Client: The target is the carrier domain of the nonribosomal peptide synthetase sidC from Aspergillus fumigatus: SATETKIRDLTATFCGLDVVNVSKGTSFISLGIDSVTAIQFARKLRELQFEIVPSDIMRFPCVGALAEHVDERS

The starting antibody Fv, numbered sequentially along each chain, is: VH: EVQLVQSGAEVKKPGSSVKVSCKASGYTFTNDFMHWVRQAPGQGLEWIGEIFLDSDKTNYNQKFKDRATLTVDKSTSTAYMELSSLRSEDTAVYYCARYRVDIRTSTLEVIWGQGTLVTVSS VL: DIQMTQSPSSVSASVGDRVTITCKASQGIDIYVAWYQQKPGKSPKLLIYAGGRLASGVPSRFSDSGSGTDFTLTISSLQPEDFATYFCQQLYDKTLTFGGGTKVEIK

Computed backbone of the complex, before any changes:
């Protein structure tokens, strides 16, 4: 989806990876996102106009899950 | 080294506006956020809002939404906070602050400007 | 907005005392709290964040505990340089609300 694409691109940029290495099912934790870096990741998501808090990143722990959550709330 | 240098103290009359500057040096002014916080004399800290330096998008504390305006000038690495319709309760020290997360070390660094005293009196 | 209620508003203590300061959030914020120290005429300084992580250069006598809504900052053995006002801040949502502050006075 469009939301998945935006979140995937952000995830790749945030983690310093090529987007081809980030699938919709890849765990954020496995990419090095933890409770501290989730603070910044959530701020970057708000820049994209997604109202996400750091605990959402842990609850919806991959691109696909987080995008689905965002889409359900819009 | 990263520094945030703010404009000097200001004395303003009720009903006027103030614009405080915050110049960043020692780092790239991209992929980052600038926050504004104030502190009335003898009082606690109050968050005013944030601006996303790459996109200029803003989020405001609802208390200030109608009176505060945050902007950036990327060419000079300077952030601005403007507060309109000033009244005596707006007398405070105004701070810019930068929250930086290093993803490799999972560390948070918060860098504050030196503060700008704004005094609102007749 | 998430309210952060900090107590006590002040405490008088002697060098060597253990000092505790509490902060309560109006809703669950997981571990997403930060603690700051501010001395008169100075900008705040980050002490602890997100589940007890010490900021660079902060002595180990500072610690925190808690999750959800109830958080505690502890100074295990108060030193003369610890005379300051302490603030909590939630890092959970965009409003980044601060607590009202606790002034620690050296008796």
């Amino acid at each position: 989806s469009a939301t998945e694409t935006k979140i995937r691109d952000l995830t790749a940029t945030f983690c310093g990876l090529d987007v081809v290495n980030v699938s919709k099912g890849t765990s954020f934790i496995s990419l090095g996102i933890d409770s501290v870096t989730a603070i910044q990741f959530a701020r970057k998501l708000r820049e994209l106009q997604f109202e996400i808090v750091p605990s959402d990143i842990m609850r919806f722990p991959c691109v696909g899950a987080l995008a689905e959550h965002v889409d359900e709330r819009s | 080294e990263v520094q945030l240098v703010q404009s000097g103290a200001e004395v303003k009359k009720p009903g006027s506006s103030v614009k405080v500057s915050c110049k960043a040096s020692g780092y790239t002014f991209t992929n980052d956020f600038m926050h504004w916080v104030r502190q009335a004399p003898g009082q606690g800290l109050e968050w005013i809002g944030e601006i996303f330096l790459d996109s200029d998008k803003t989020n405001y504390n609802q208390k200030f939404k109608d009176r505060a305006t945050l902007t950036v000038d990327k060419s000079t690495s300077t952030a601005y906070m403007e507060l309109s319709s000033l009244r005596s309760e707006d007398t405070a020290v105004y701070y810019c602050a930068r929250y930086r997360v290093d993803i490799r070390t999972s560390t948070l660094e918060v860098i504050w400007g030196q503060g700008t005293l704004v005094t609102v009196s007749s | 907005d998430i309210q952060m209620t900090q107590s006590p508003s002040s405490v008088s203590a002697s060098v060597g005392d253990r000092v505790t300061i509490t902060c309560k959030a109006s809703q669950g914020i997981d571990i997403y709290v930060a603690w700051y120290q501010q001395k008169p005429g100075k900008s705040p300084k980050l002490l602890i964040y997100a589940g007890g992580r010490l900021a660079s250069g902060v002595p180990s006598r500072f610690s925190d505990s808690g999750s959800g809504t109830d958080f505690t900052l502890t100074i295990s053995s108060l030193q003369p340089e610890d005379f300051a006002t302490y603030f909590c801040q939630q890092l959970y949502d965009k409003t980044l609300t601060f607590g009202g502050g606790t002034k620690v006075e050296i008796k």

Consultant: Every structure and binding effect discussed here is computed rather than measured.

Client: Does the first replacement, VH Y99E, weaken or strengthen the binder's grip?

Consultant: It strengthens the predicted grip greatly. VH Y99, in CDR-H3, rests against the target's R43, whereas glutamate forms a salt bridge with it. Pairing that positive charge probably explains the gain. Elsewhere, VH F52 picks up target K44 and VH I103 reaches target G32, while VL K94 loses its salt bridge to target E51. This variant becomes the baseline.

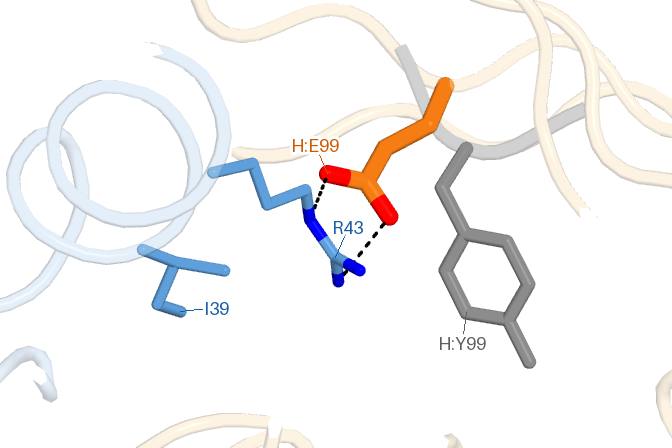
VH Y99E beside target I39 and R43, with the old side chain gray, the new one orange and the target's residues blue. These views use one predicted model apiece and draw its polar contacts as dashes; the text counts only contacts that most of the models share.

Client: In what direction, if any, would VH S106N move binding?

Consultant: Downward, by prediction. VH S106, in CDR-H3, hydrogen-bonds to target D34, but the longer asparagine only leans against it. The small hydroxyl seems better placed for that bond, and a new salt bridge from VL R53 to target D34 apparently does not compensate. The baseline keeps serine.

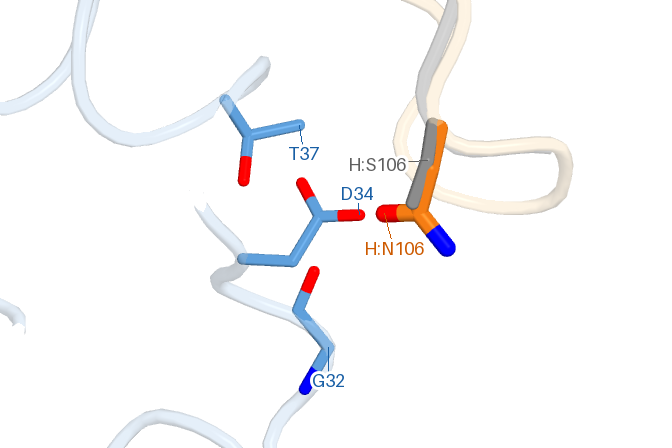
VH S106N with target G32, D34 and T37.

Client: So if I introduce VH F33T, does binding go down?

Consultant: No, it is expected to hold steady. The ring of VH F33, in CDR-H1, lies against target Q40 and R43; threonine instead hydrogen-bonds to Q40. VH N31 gains contact with target F14 and VH D54 forms a salt bridge with target K44, while VL L96 leaves target R43. The gains may offset the lost packing. The baseline stays.

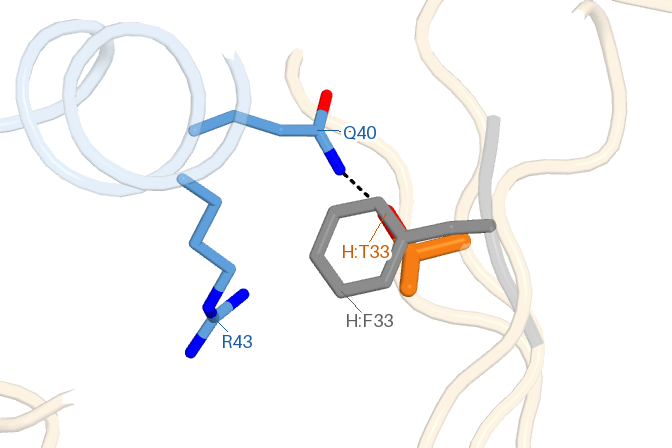
VH F33T with target Q40 and R43.

Client: Does VH E99W with VL L91M weaken the interaction?

Consultant: Yes, the predicted interaction is far weaker. In the baseline, VH E99 pairs with target R43, and VL L91, in CDR-L3, sits against target I39. The variant cannot be placed reliably on the target, so its contacts are unknown. Exchanging a charge partner for a bulky neutral ring is a plausible cause, but the methionine's share cannot be separated. Neither replacement is kept.

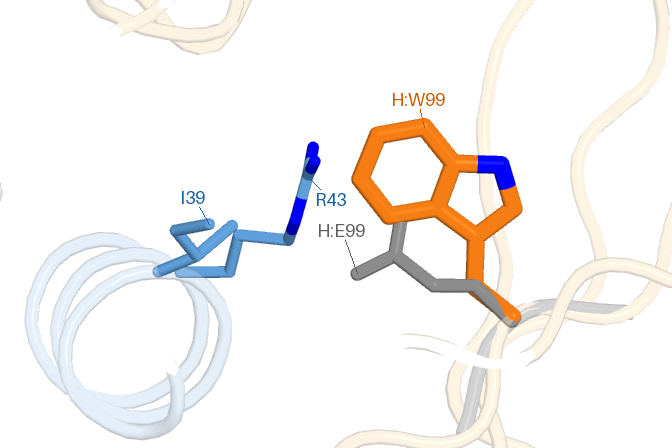
VH E99W, laid onto the baseline's pose, with target I39 and R43.

Client: Would VH L108K with VL Y32P weaken or strengthen the grip?

Consultant: Weaken it severely, as modelled. VL Y32, in CDR-L1, hydrogen-bonds to the backbone of target S35 and covers target S35, I39 and P54. VH L108, in CDR-H3, only grazes target V36. Neither new residue holds a consistent contact. CDR-L3 also loses contacts with target R43, R46 and S55, although other binder residues gain some with I39, R43 and S55. Proline lacks tyrosine's aromatic ring and hydroxyl and constrains the backbone, making it the likelier culprit, though the trial does not isolate it. Both are dropped.

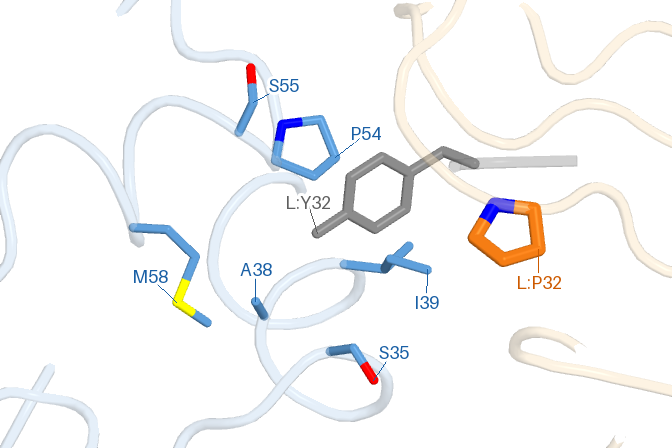
VL Y32P with target S35, I39, P54 and their neighbours.

Client: Which way, if any, would VH F33R with VL D93G move binding?

Consultant: Sharply downward, in the prediction. VH F33 lies against target Q40 and R43, while VL D93, in CDR-L3, just brushes target R46. No dependable arrangement emerges for the variant, so any explanation is tentative. Arginine might be repelled by target R43 and K44, and glycine might loosen its loop. The baseline is unchanged.

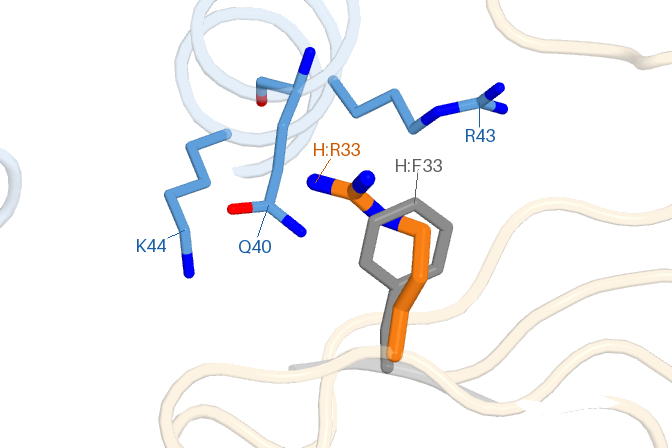
VH F33R, laid onto the baseline's pose, with target Q40, R43 and K44.

Client: If I introduce VH F52D and VH E109T, does binding go down?

Consultant: No, predicted binding goes up a great deal. VH F52, in CDR-H2, touches target R43, K44 and E47. Aspartate stays against the latter pair and forms a salt bridge with K44, although it sits near the like charge of E47. VH E99 gains a hydrogen bond to target Q40, and VL L96 loses touch with target R43.

VH position 109, in CDR-H3, has no lasting target contact before or after. The new salt bridge is therefore the most evident explanation, but an indirect contribution from threonine remains possible. Both replacements join VH Y99E in the baseline.

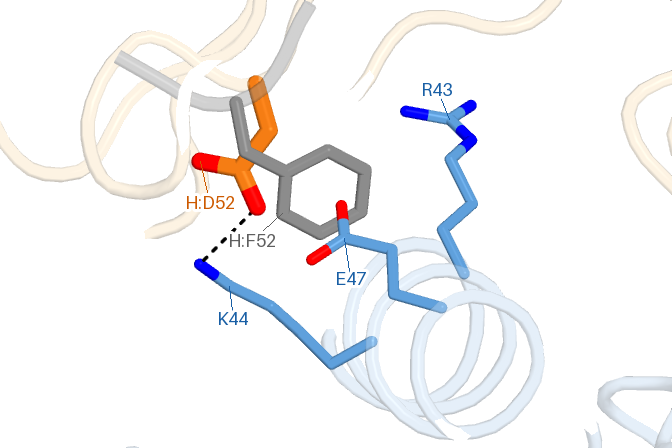
VH F52D with target R43, K44 and E47.

Client: Does VH D102L with VH S106R weaken the interaction?

Consultant: No, the computed interaction is essentially unaffected. VH position 102, in CDR-H3, skims target T37 either way. Arginine gives up serine's hydrogen bond to target D34 but lies along that residue and bonds to the backbone of target I29. That substitute bond, which asparagine lacks, may compensate, as may new contacts from VH N31 to target Q40 and VH V101 to target F14. Neither replacement is carried forward.

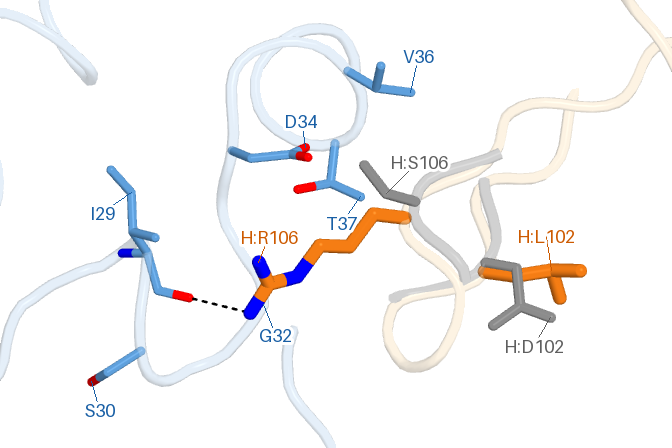
VH S106R and VH D102L with target I29, D34, T37 and nearby residues.

Client: Can you tell me whether VH D54Y with VL L91K weakens or strengthens the grip?

Consultant: Neither; the modelled grip is essentially unchanged. VH D54, in CDR-H2, hardly reaches target K44, and tyrosine settles against target T13 instead. Lysine preserves the contact of VL L91 with target I39, presumably through its hydrocarbon stem, but brings positive charge near target R43. Added packing, including VH L108 against target I39, may balance that cost. The baseline stands.

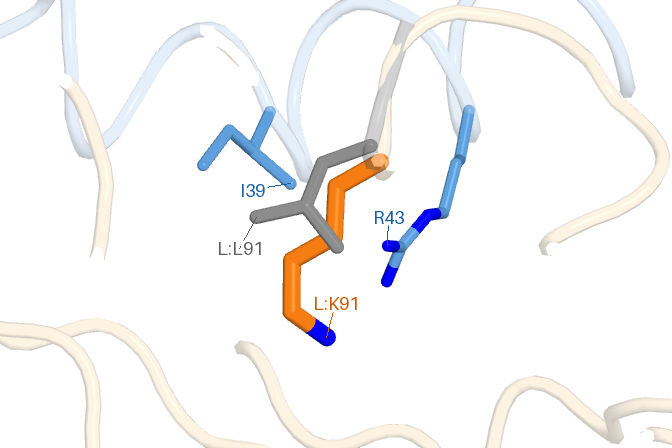
VL L91K with target I39 and R43.

Client: In what direction, if any, would VH F33Y with VH D56G move binding?

Consultant: No direction; it is predicted to stay put. Tyrosine keeps the ring's contacts with target Q40, R43 and K44 and adds a hydrogen bond to target E47. VH position 56, in CDR-H2, has no stable contact in either form, and VH V101 gains target F14. The extra bond may bring little because the polar groups must give up water to form it. Both replacements are left out.

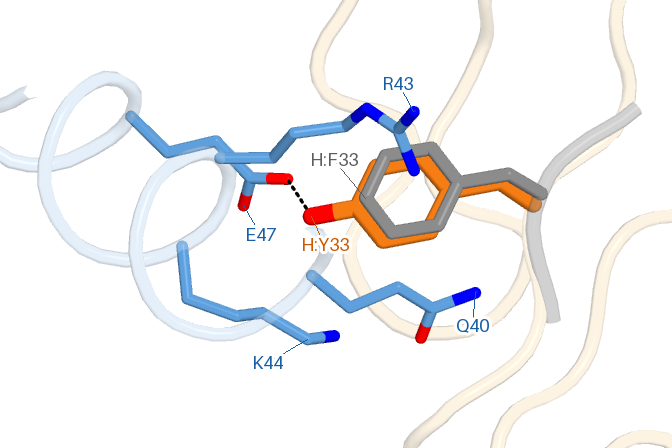
VH F33Y with target Q40, R43, K44 and E47.

Client: So if I introduce VH V101Q, does binding drop?

Consultant: No, computed binding holds steady. VH V101, in CDR-H3, nestles against target T37 and Q40. Glutamine retains both and extends to target F14. The added reach may be offset by the cost of confining a flexible, polar side chain. Valine stays in the baseline.

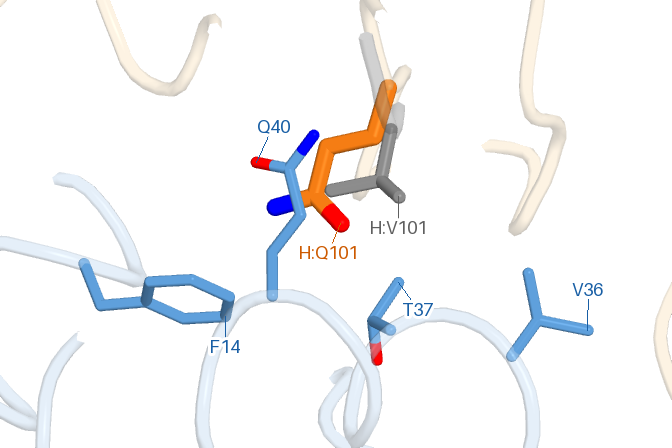
VH V101Q with target F14, V36, T37 and Q40.

Client: Does VL L91V with VL D93M weaken the interaction?

Consultant: No, it is expected to be essentially unaffected. The smaller valine still meets target I39. Methionine, like the aspartate before it, only brushes target R46, and it also grazes target V53. Between them, VL Y92 gains a backbone hydrogen bond to target R46 and packing with target P54 and S55. The contacts do not explain why these additions bring no benefit. The baseline remains.

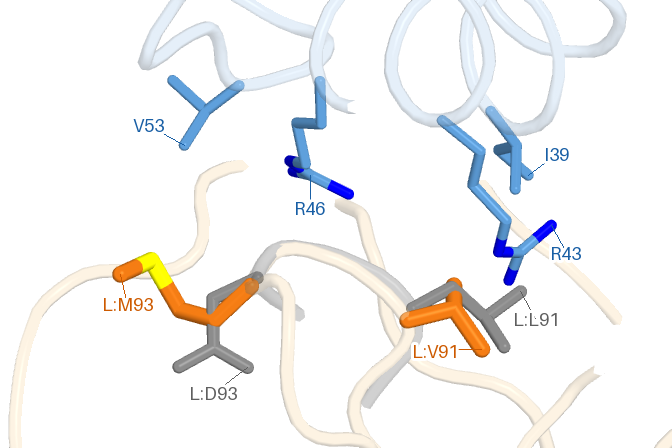
VL L91V and VL D93M with target I39, R43, R46 and V53.

Client: Does VH F33Y, now with VH D102T, weaken or strengthen the grip?

Consultant: Neither; the predicted grip is about the same. Tyrosine again preserves the ring's packing and bonds to target E47. Threonine, like aspartate, is only at the fringe of target T37, and VH N31 adds a backbone hydrogen bond to target Q40. With a different partner replacement, the tyrosine hydroxyl still appears dispensable. Neither is adopted.

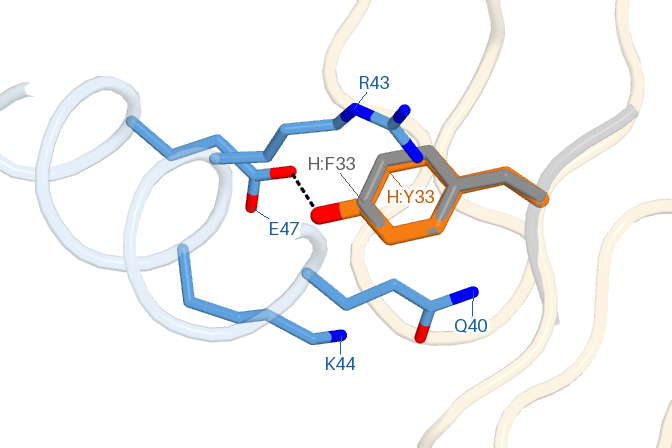
VH F33Y beside target Q40, R43, K44 and E47.

Client: Which way, if any, would VH E50D with VH V101Y move binding?

Consultant: Downward, as computed. VH E50, in CDR-H2, forms a salt bridge with target R43, which the shorter aspartate retains. Tyrosine keeps valine's contacts with target T37 and Q40 and adds F14. However, VH E99 loses its backbone hydrogen bond to target Q40, VH I103 leaves target T37, and VL Y32 no longer rests on target S35. The bulky ring or the shortened acid may shift the fit; this trial cannot say which. The baseline keeps both original residues.

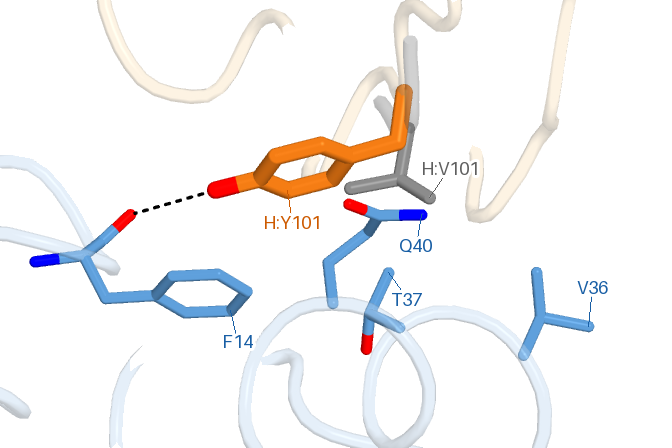
VH V101Y with target F14, V36, T37 and Q40.

Client: If I introduce VH I103L, does binding go down?

Consultant: No, it holds steady in the prediction. VH I103, in CDR-H3, fits against target F14, G32 and T37. Leucine does the same and also touches target C15. This patch seems to accept either shape of a similarly sized hydrophobic side chain. Isoleucine stays.

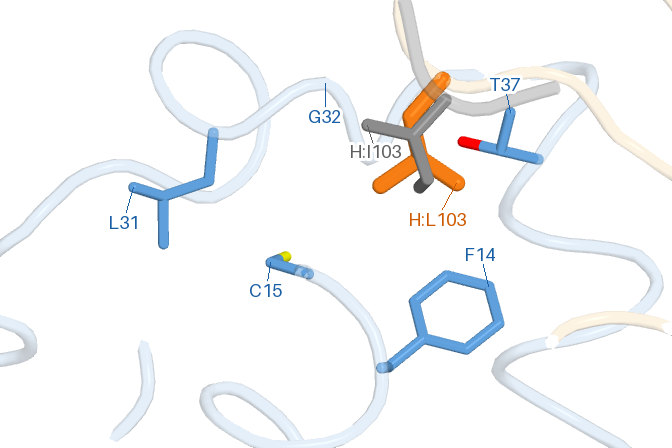
VH I103L with target F14, C15, L31, G32 and T37.

Client: Which design is best overall?

Consultant: The one carrying VH Y99E, VH F52D and VH E109T, predicted to bind far better than the start: VH: EVQLVQSGAEVKKPGSSVKVSCKASGYTFTNDFMHWVRQAPGQGLEWIGEIDLDSDKTNYNQKFKDRATLTVDKSTSTAYMELSSLRSEDTAVYYCARERVDIRTSTLTVIWGQGTLVTVSS VL: DIQMTQSPSSVSASVGDRVTITCKASQGIDIYVAWYQQKPGKSPKLLIYAGGRLASGVPSRFSDSGSGTDFTLTISSLQPEDFATYFCQQLYDKTLTFGGGTKVEIK

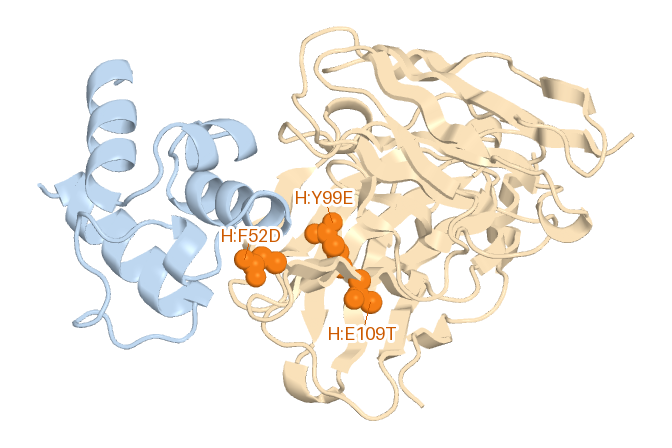
The whole final complex, with the target pale blue, the binder pale orange and the side chains that differ from the start as orange spheres.

Client: What does this target want from a binder?

Consultant: Above all, the predictions favor acidic side chains facing the target's helical R43 and K44: glutamate at VH 99, alongside VH E50, and aspartate at VH 52, whose gain is seen only together with VH E109T.

Around those charges, they favor keeping tyrosine at VL 32 over target S35, I39 and P54, serine rather than asparagine at VH 106 for target D34, and isoleucine or leucine at VH 103 against target F14. VH 33 accepts phenylalanine, tyrosine or threonine, VH 101 valine or glutamine, and VL 91 several side chains that reach target I39.

They argue against large aromatics at VH 99 and, on the evidence of paired replacements only, against arginine at VH 33, proline at VL 32, and VH V101Y combined with VH E50D. Extra contacts alone do little for predicted binding; the large gains accompany new salt bridges from VH 99 and VH 52.